The target is the DUF3237 domain-containing protein from Bacteria, and the binder is an antibody Fv with a heavy chain (HC) and a light chain (LC).

Target sequence: MDTFELVEFVEPALGEGAYFGGTESQVLGVFETEGEAVADGRARWKAFQASGSTDVAWWIVRVPGEDLARWIADGSNATERVLDLTTNTLVEVH

Starting binder sequence: VH: EVQLVESGGDLVKPGGSLKLSCAASRFFIEVYGMSWVRQTPDKRLEWVATISYNGGRKYYPDSVKGRFTISRDNAKNTLYLQMSSLRSEDTAMYYCARESQEGLQYWGQGTSVTVSS VL: DVVMTQTPLSLPVSLGDQASISCRSSQSLVDRYGNNQLHWYLQKPGQSPKVLMYKASNRASGVSDRFSGSGSGTDFTLKISRVEAEDLGVYFCSQSNRFPLTFGAGTKLELK

Here is the predicted structure of the unmutated complex.
Amino acid sequence: MDTFELVEFVEPALGEGAYFGGTESQVLGVFETEGEAVADGRARWKAFQASGSTDVAWWIVRVPGEDLARWIADGSNATERVLDLTTNTLVEVH
Amino acid sequence: EVQLVESGGDLVKPGGSLKLSCAASRFFIEVYGMSWVRQTPDKRLEWVATISYNGGRKYYPDSVKGRFTISRDNAKNTLYLQMSSLRSEDTAMYYCARESQEGLQYWGQGTSVTVSS
Amino acid sequence: DVVMTQTPLSLPVSLGDQASISCRSSQSLVDRYGNNQLHWYLQKPGQSPKVLMYKASNRASGVSDRFSGSGSGTDFTLKISRVEAEDLGVYFCSQSNRFPLTFGAGTKLELK
């Protein structure tokens, strides 16, 4: 039975000097359903938007061990996208 | 598994231009930062360019700044490197790579660029 | 630029030997979060580089526990407890703490 992980990605804000900080990531939770993982991800995405942070952040939901995202929310441009299984591409949710 | 496949490498004359492509599979490039790294004939590795996950930030070393442009097409799941004003010291095997907290986690097989008169 | 200095440049071994490779940086690689932004890559003959260790001491996915990394700041070491034929190739250290990303010159691990 698959589980679903919510992963947060952060590109660190520029610091002193020329800073190359690569993408940092962490698993924020593992859930029994995709819907639960996405709901938690949306809550974090909304909280980030309200926070006024200058960091660059985005969230995905995936099955642990798979790199193919089922869902993505982008803190920078306030977009939400979901995997379309018929095209195998991420499409905007509206 | 994740795969990255570079193409477009060629023999070109100094001052010429070339556009490299990197086709990604089994992940969406819009989720990750992507980089180009080259390996020169003496086998040294040199970072060439990085583009952020959404394309909002692009980074280059001074050796290529103003001559090379990294870009991507998320619909085609493809990364590009536009090279212009090519010099003999740009001769190398060019790799694309996916960034992660593990550094450059996945690398392609490379495409060869030779700049020679 | 941060200069990465590897020693030795060539490391002849017999299978089963312990091997040790040094990487030194001209500046501290500790980032604002306390992580050492130092990574090790292995390039086997005829292949592209592959991440081996990240943030100094963490093994990348699928990497044997015969590999261990240590060090902090400017002085880092990669160790292989028992060299196997599949370990042969060129080892690169790389830093991602300061722009631009830079690599060491490589250490070739080869049979005696």

Every structure and every change in binding in this talk is a computer prediction, not a laboratory measurement. Residues are numbered sequentially along each chain, and "the parent sequence" means the best design so far, beginning with the starting binder.

## Trial 1: HC S100Q

Consider S100Q, in the third heavy-chain loop, CDR-H3. Relative to the parent sequence, predicted affinity is neither raised nor lowered, so the parent stays.

S100 has only a slight contact with target T23, and the longer, still polar Q100 finds no lasting partner. Elsewhere, HC R57 gains a salt bridge with target E11. The likely reason for the flat result is that this position has little to lose.

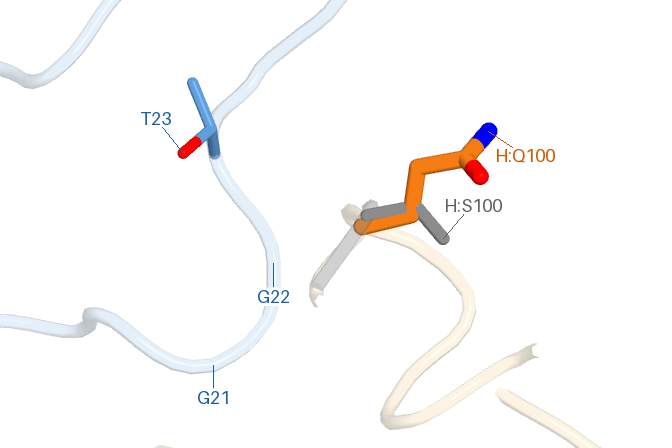
HC S100Q near target G21, G22 and T23, with the old side chain in gray, the new one in orange and the target's residues in blue. Only one of the repeated predictions is pictured each time, with dashes for its possible hydrogen bonds; the text follows the consensus of the predictions, so the two can differ.

## Trial 2: HC Y32V/Y59P/R98L

Think of Y32V/Y59P/R98L, spread over all three heavy-chain loops, as a predicted downgrade to binding. The parent stays.

In the parent sequence, Y32 rests against target F9 and hydrogen-bonds to R62. Y59 lightly touches E11 and L14, and R98 forms a salt bridge with D67. The model of the variant is too uncertain to show what replaces these contacts. Leucine has no charge to offer D67, and valine cannot hydrogen-bond through its side chain, which may contribute. The three changes cannot be separated.

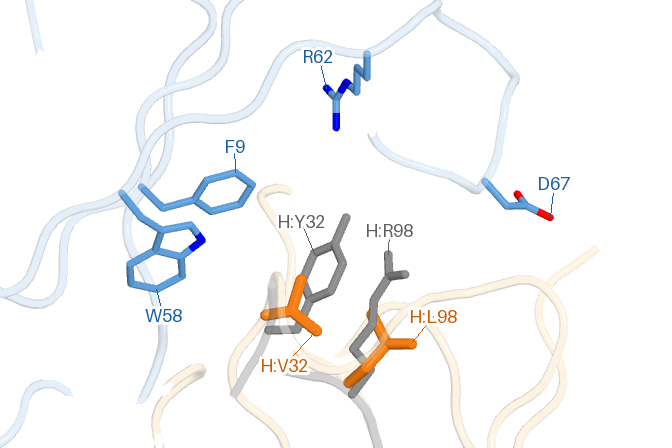
HC Y32V and R98L near target F9, W58, R62 and D67.

## Trial 3: HC V31K/G33R

Next is variant V31K/G33R, with two changes in CDR-H1. Its target affinity versus the parent sequence is predicted to be lower, and it is set aside.

V31 lies against target F9 and I60, and its backbone hydrogen-bonds to W58. G33 has no lasting target contact. Both replacements are long and positively charged, and the variant's model is not reliable enough to place them. A plausible reason is that a charged lysine suits the greasy surroundings of F9 and I60 poorly, though G33R may matter as much.

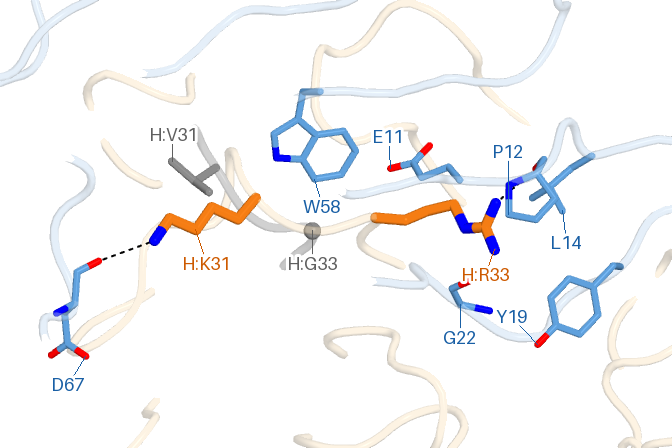
HC V31K and G33R near target E11, P12, L14, Y19, G22, W58 and D67.

## Trial 4: HC Y32L/Y53W

Consider Y32L/Y53W, one change in CDR-H1 and one in CDR-H2. Relative to the parent sequence, the predicted affinity is lowered, and the parent stays.

L32 keeps the contact with target F9 but loses the hydrogen bond to R62. Y53 touches V56, W58 and D74 and hydrogen-bonds to D74 and S76; W53 keeps only W58 and D74, plus a backbone-to-backbone hydrogen bond with G21. The binder also shifts. HC V2 leaves D67 and F28 loses L83 and T89, while R57 gains E11 and E99 gains Y19. Lost polar contacts at both changed positions may explain the drop.

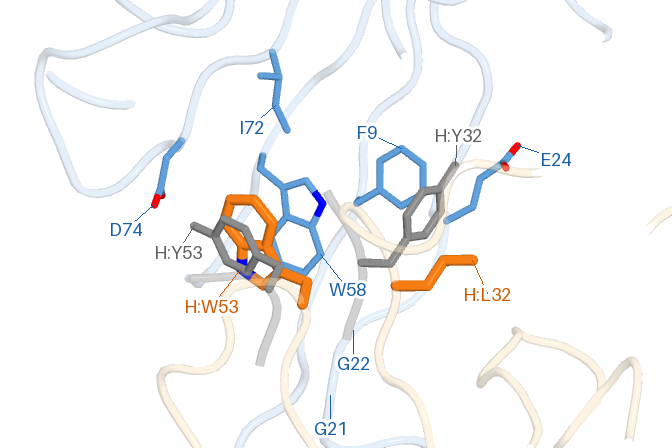
HC Y32L and Y53W near target F9, G21, G22, E24, W58, I72 and D74.

## Trial 5: HC Y53H/N54H

Think of Y53H/N54H, neighbors in CDR-H2, as a predicted upgrade to binding. This variant becomes the parent sequence.

H53 still rests against target W58 and D74 and keeps a hydrogen bond to D74, though it gives up V56 and S76. H54 makes only light contact with D74 and N77, much as N54 does with D74 and S76. The binder shifts again: R57 bridges to E11, and Y59 hydrogen-bonds to E11 and meets F20, while Y32 loses its bond to R62. The new contacts around E11 may outweigh that loss, but the pair does not show which change helps.

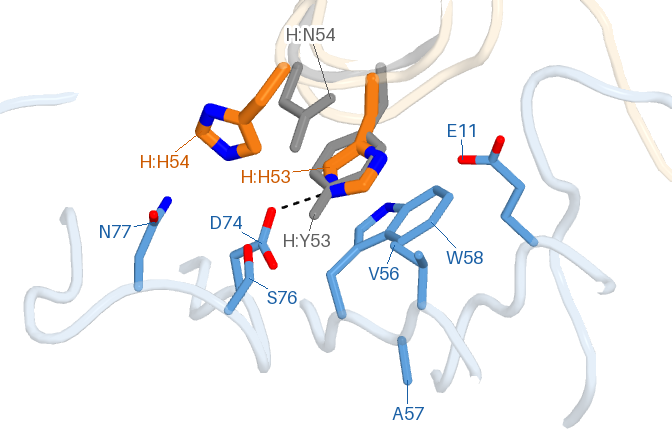
HC Y53H and N54H near target E11, V56, A57, W58, D74, S76 and N77.

## Trial 6: HC V31E/LC S96K

Now variant HC V31E/LC S96K, with one change in CDR-H1 and one in CDR-L3. Its target affinity versus the parent sequence is predicted to be far lower, and it is dropped.

V31 again lies against target F9 and I60, with its backbone bonded to W58; LC S96 touches Y19. The new model is too uncertain to place either replacement. Glutamate, like the lysine of trial 3, brings charge to a nonpolar setting, a likely part of the problem. S96K could also contribute.

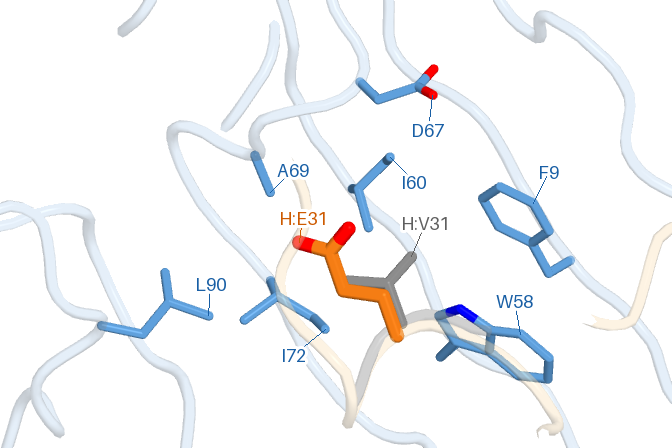
HC V31E near target F9, W58, I60, D67, A69, I72 and L90.

## Trial 7: HC H54N/Q101D

Consider H54N/Q101D, in CDR-H2 and CDR-H3. Relative to the parent sequence, the predicted affinity is raised, and the variant is carried forward.

The change at 54 restores the starting asparagine, which now hydrogen-bonds to target D74 and S76. Q101 only brushes T23 and E24, whereas D101 hydrogen-bonds to S25 through both that residue's side chain and its backbone. D101 also sits near E24, a like charge that should be unfavorable. On the light chain, K55 regains a salt bridge with E24. The added hydrogen bonds plausibly outweigh the repulsion, but the two changes arrive together.

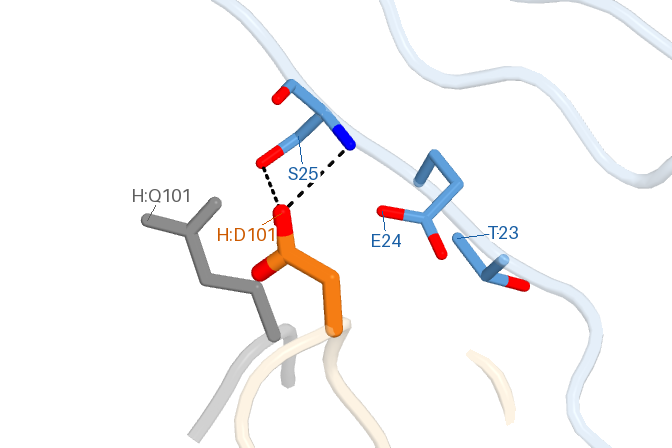
HC Q101D near target T23, E24 and S25.

## Trial 8: HC E30M/T50V/E99D

Think of E30M/T50V/E99D, one change in each heavy-chain loop, as a predicted upgrade to binding. It becomes the parent sequence.

E30 has a salt bridge with target R81 and touches I72 and L90. M30 gives up the bridge but lies against all three. V50 keeps T50's contact with F20. E99 rests against F20, while the shorter D99 hydrogen-bonds to Y19 and touches Y19 and G21. Methionine's nonpolar side chain suits I72 and L90, which may help, but no single change can take the credit.

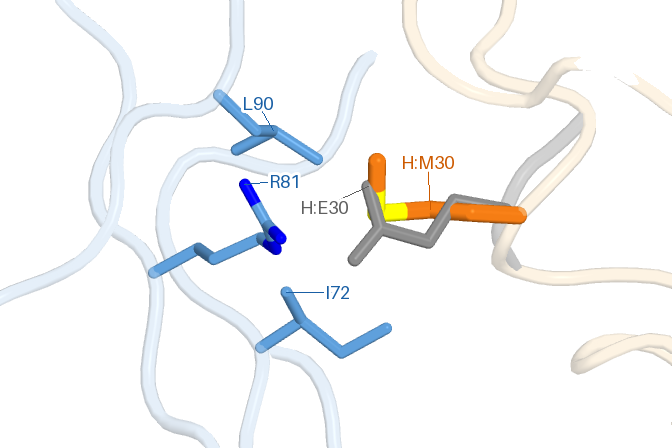
HC E30M near target I72, R81 and L90.

## Trial 9: HC H53F

Here is variant H53F, a single change in CDR-H2. Its target affinity versus the parent sequence is predicted to be lower, and the parent stays.

F53 touches target V56, W58 and D74, more residues than H53 does, but the hydrogen bond to D74 is gone. N54 picks up a bond to D74, while V50, S52 and R57 all lose F20. Phenylalanine keeps the aromatic ring without the polar group, so the missing hydrogen bond is a reasonable suspect.

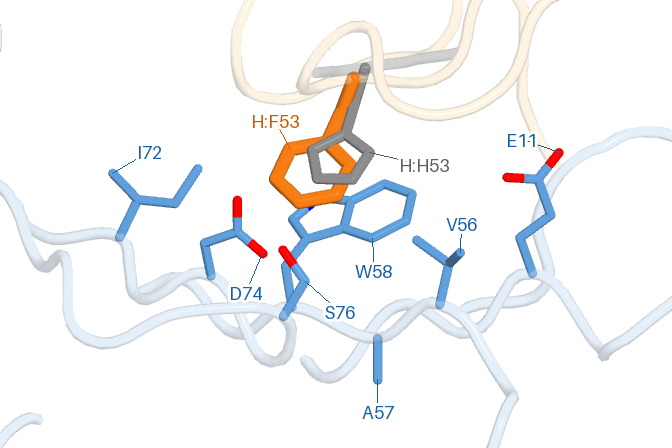
HC H53F near target E11, V56, A57, W58, I72, D74 and S76.

## Trial 10: LC R32Y/F99A

Consider LC R32Y/F99A, in CDR-L1 and CDR-L3. Relative to the parent sequence, the predicted affinity is raised, and the variant is carried forward.

The contacts do not explain this. R32 touches target P12, and Y32 has no lasting contact. F99 lies against G17, A18, Y19 and F20 and shares a backbone-to-backbone hydrogen bond with G17; A99 only grazes G17. The interface looks thinner here, yet the prediction improves.

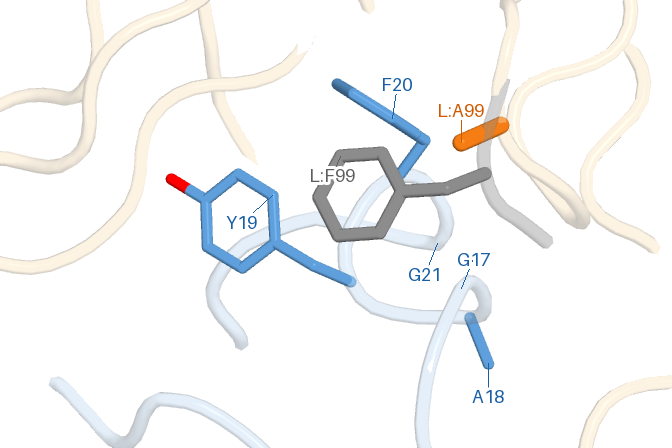
LC F99A near target G17, A18, Y19, F20 and G21.

## Trial 11: HC F28V/LC A99F

Think of HC F28V/LC A99F, the second of which restores the starting phenylalanine, as a large predicted downgrade to binding. The parent stays.

F28, in CDR-H1, reaches target L68, A69, L83, N88, T89 and L90. V28 keeps only L90. LC F99 regains A18 and F20, but the binder shifts, and D101 loses its contact with E24. Valine is probably too small to fill the space that phenylalanine occupies, although A99F may share the blame.

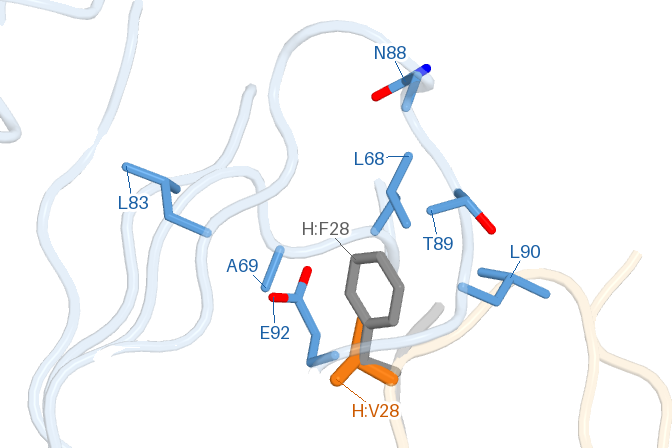
HC F28V near target L68, A69, L83, N88, T89, L90 and E92.

## Trial 12: LC Y32R/Y33F/Q37N

Variant LC Y32R/Y33F/Q37N comes next, all in CDR-L1, with the first restoring the starting arginine. Its target affinity versus the parent sequence is predicted to be lower, and it is set aside.

R32 gains a salt bridge with target E16, where Y32 has nothing lasting. F33 moves from P12 to E24, and N37 loses a faint touch on E24. HC V50 also loses F20. A nonpolar ring beside charged E24 is a poor match, but the three changes cannot be told apart.

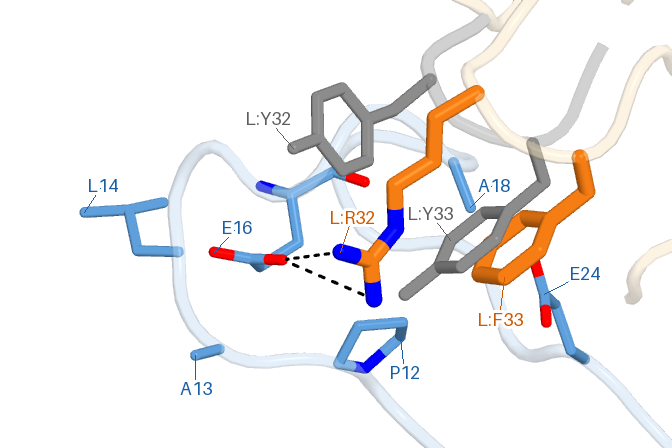
LC Y32R and Y33F near target P12, A13, L14, E16, A18 and E24.

## Trial 13: HC H53M/D101R/LC R98Y

Consider HC H53M/D101R with LC R98Y. Relative to the parent sequence, the predicted affinity is greatly lowered, and the parent stays.

R101 looks busy: it forms a salt bridge with target E24, hydrogen-bonds to the backbone of F20, and touches G22, T23 and E24. It loses D101's hydrogen bonds to S25, however. M53 keeps W58 and D74 but not the hydrogen bond to D74, and LC Y98 makes only light contacts, as R98 does. The lost hydrogen bonds may matter, but the contacts do not account for so large a drop.

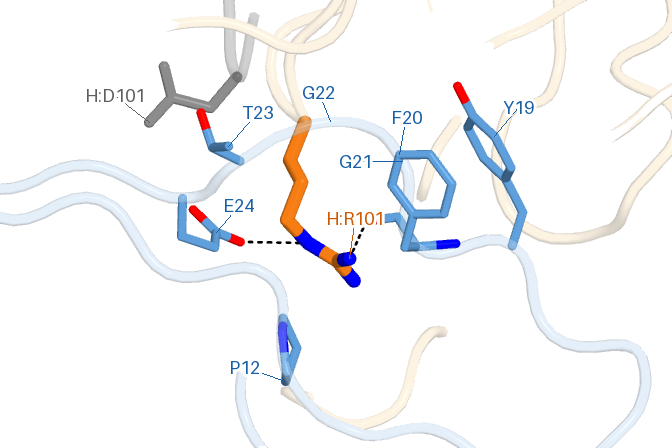
HC D101R near target P12, Y19, F20, G21, G22, T23 and E24.

## Trial 14: HC G33A

Think of G33A, a single change in CDR-H1, as a predicted upgrade to binding. It becomes the parent sequence.

G33 has no lasting target contact, while A33 rests against target G21. Around it, HC S35 gains a hydrogen bond to Y19, W47 meets Y19, and N54 bonds to S76. One small methyl group apparently fits here and accompanies better contacts with Y19.

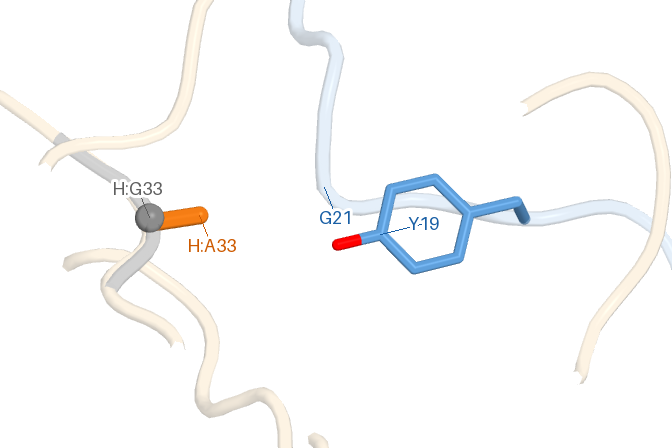
HC G33A near target Y19 and G21.

## Trial 15: HC D99N

Last, variant D99N, a single change in CDR-H3. Its target affinity versus the parent sequence is predicted to be lower, and the parent stays.

D99 hydrogen-bonds to target Y19 and touches Y19 and G21; N99 merely grazes F20. A33 loses G21, and S35 and W47 lose Y19. The two side chains are nearly the same size, so the lost negative charge is the likely trigger.

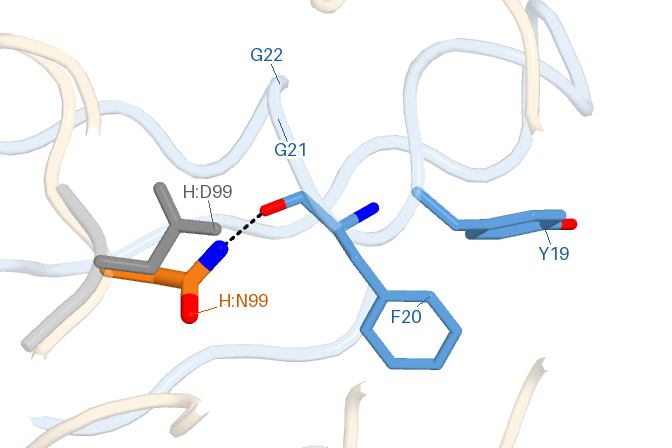
HC D99N near target Y19, F20, G21 and G22.

## The final design

The best design is the trial 14 variant, predicted to bind far better than the starting binder. It carries HC E30M/G33A/T50V/Y53H/E99D/Q101D and LC R32Y/F99A.

Final binder sequence: VH: EVQLVESGGDLVKPGGSLKLSCAASRFFIMVYAMSWVRQTPDKRLEWVAVISHNGGRKYYPDSVKGRFTISRDNAKNTLYLQMSSLRSEDTAMYYCARDSDEGLQYWGQGTSVTVSS VL: DVVMTQTPLSLPVSLGDQASISCRSSQSLVDYYGNNQLHWYLQKPGQSPKVLMYKASNRASGVSDRFSGSGSGTDFTLKISRVEAEDLGVYFCSQSNRAPLTFGAGTKLELK

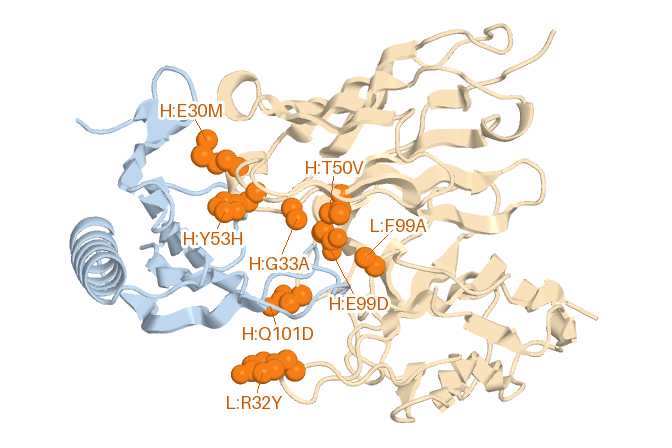
The whole final complex, with the target in pale blue, the binder in pale orange and the side chains that differ from the start as orange spheres.

## What this target wants from a binder

The predictions favor a heavy chain that does most of the work. At HC 28, they favor a large aromatic side chain against target L68, A69, L83 and L90; valine fares badly, though in a pair. At HC 31, keep a small nonpolar residue near F9 and I60, since both charged replacements coincide with losses. At HC 32, tyrosine is the safer choice: valine and leucine both appear in weaker variants, never alone.

HC 53 favors a ring that can also hydrogen-bond to D74. Histidine arrives in a winning pair, and phenylalanine alone loses. HC 33 wants something small: alanine alone beats glycine, while arginine appears in a losing pair. HC 99 favors aspartate beside Y19, and asparagine alone is worse.

Other lessons are less certain. Aspartate at HC 101, bonded to S25, and methionine at HC 30, near I72 and L90, both come with gains, but never alone. Arginine at HC 98 pairs with D67, and its loss coincides with a weaker variant. LC K55 pairs with E24 but is never tested. At LC 99, alanine is favored over phenylalanine in two mixed trials, for reasons the contacts leave open.

Above all, avoid putting charge in the nonpolar patch around F9 and I60, and avoid trading away a hydrogen bond for extra contact alone. Nor is a new salt bridge a guarantee: those to E16 and E24 both appear in variants predicted to be worse.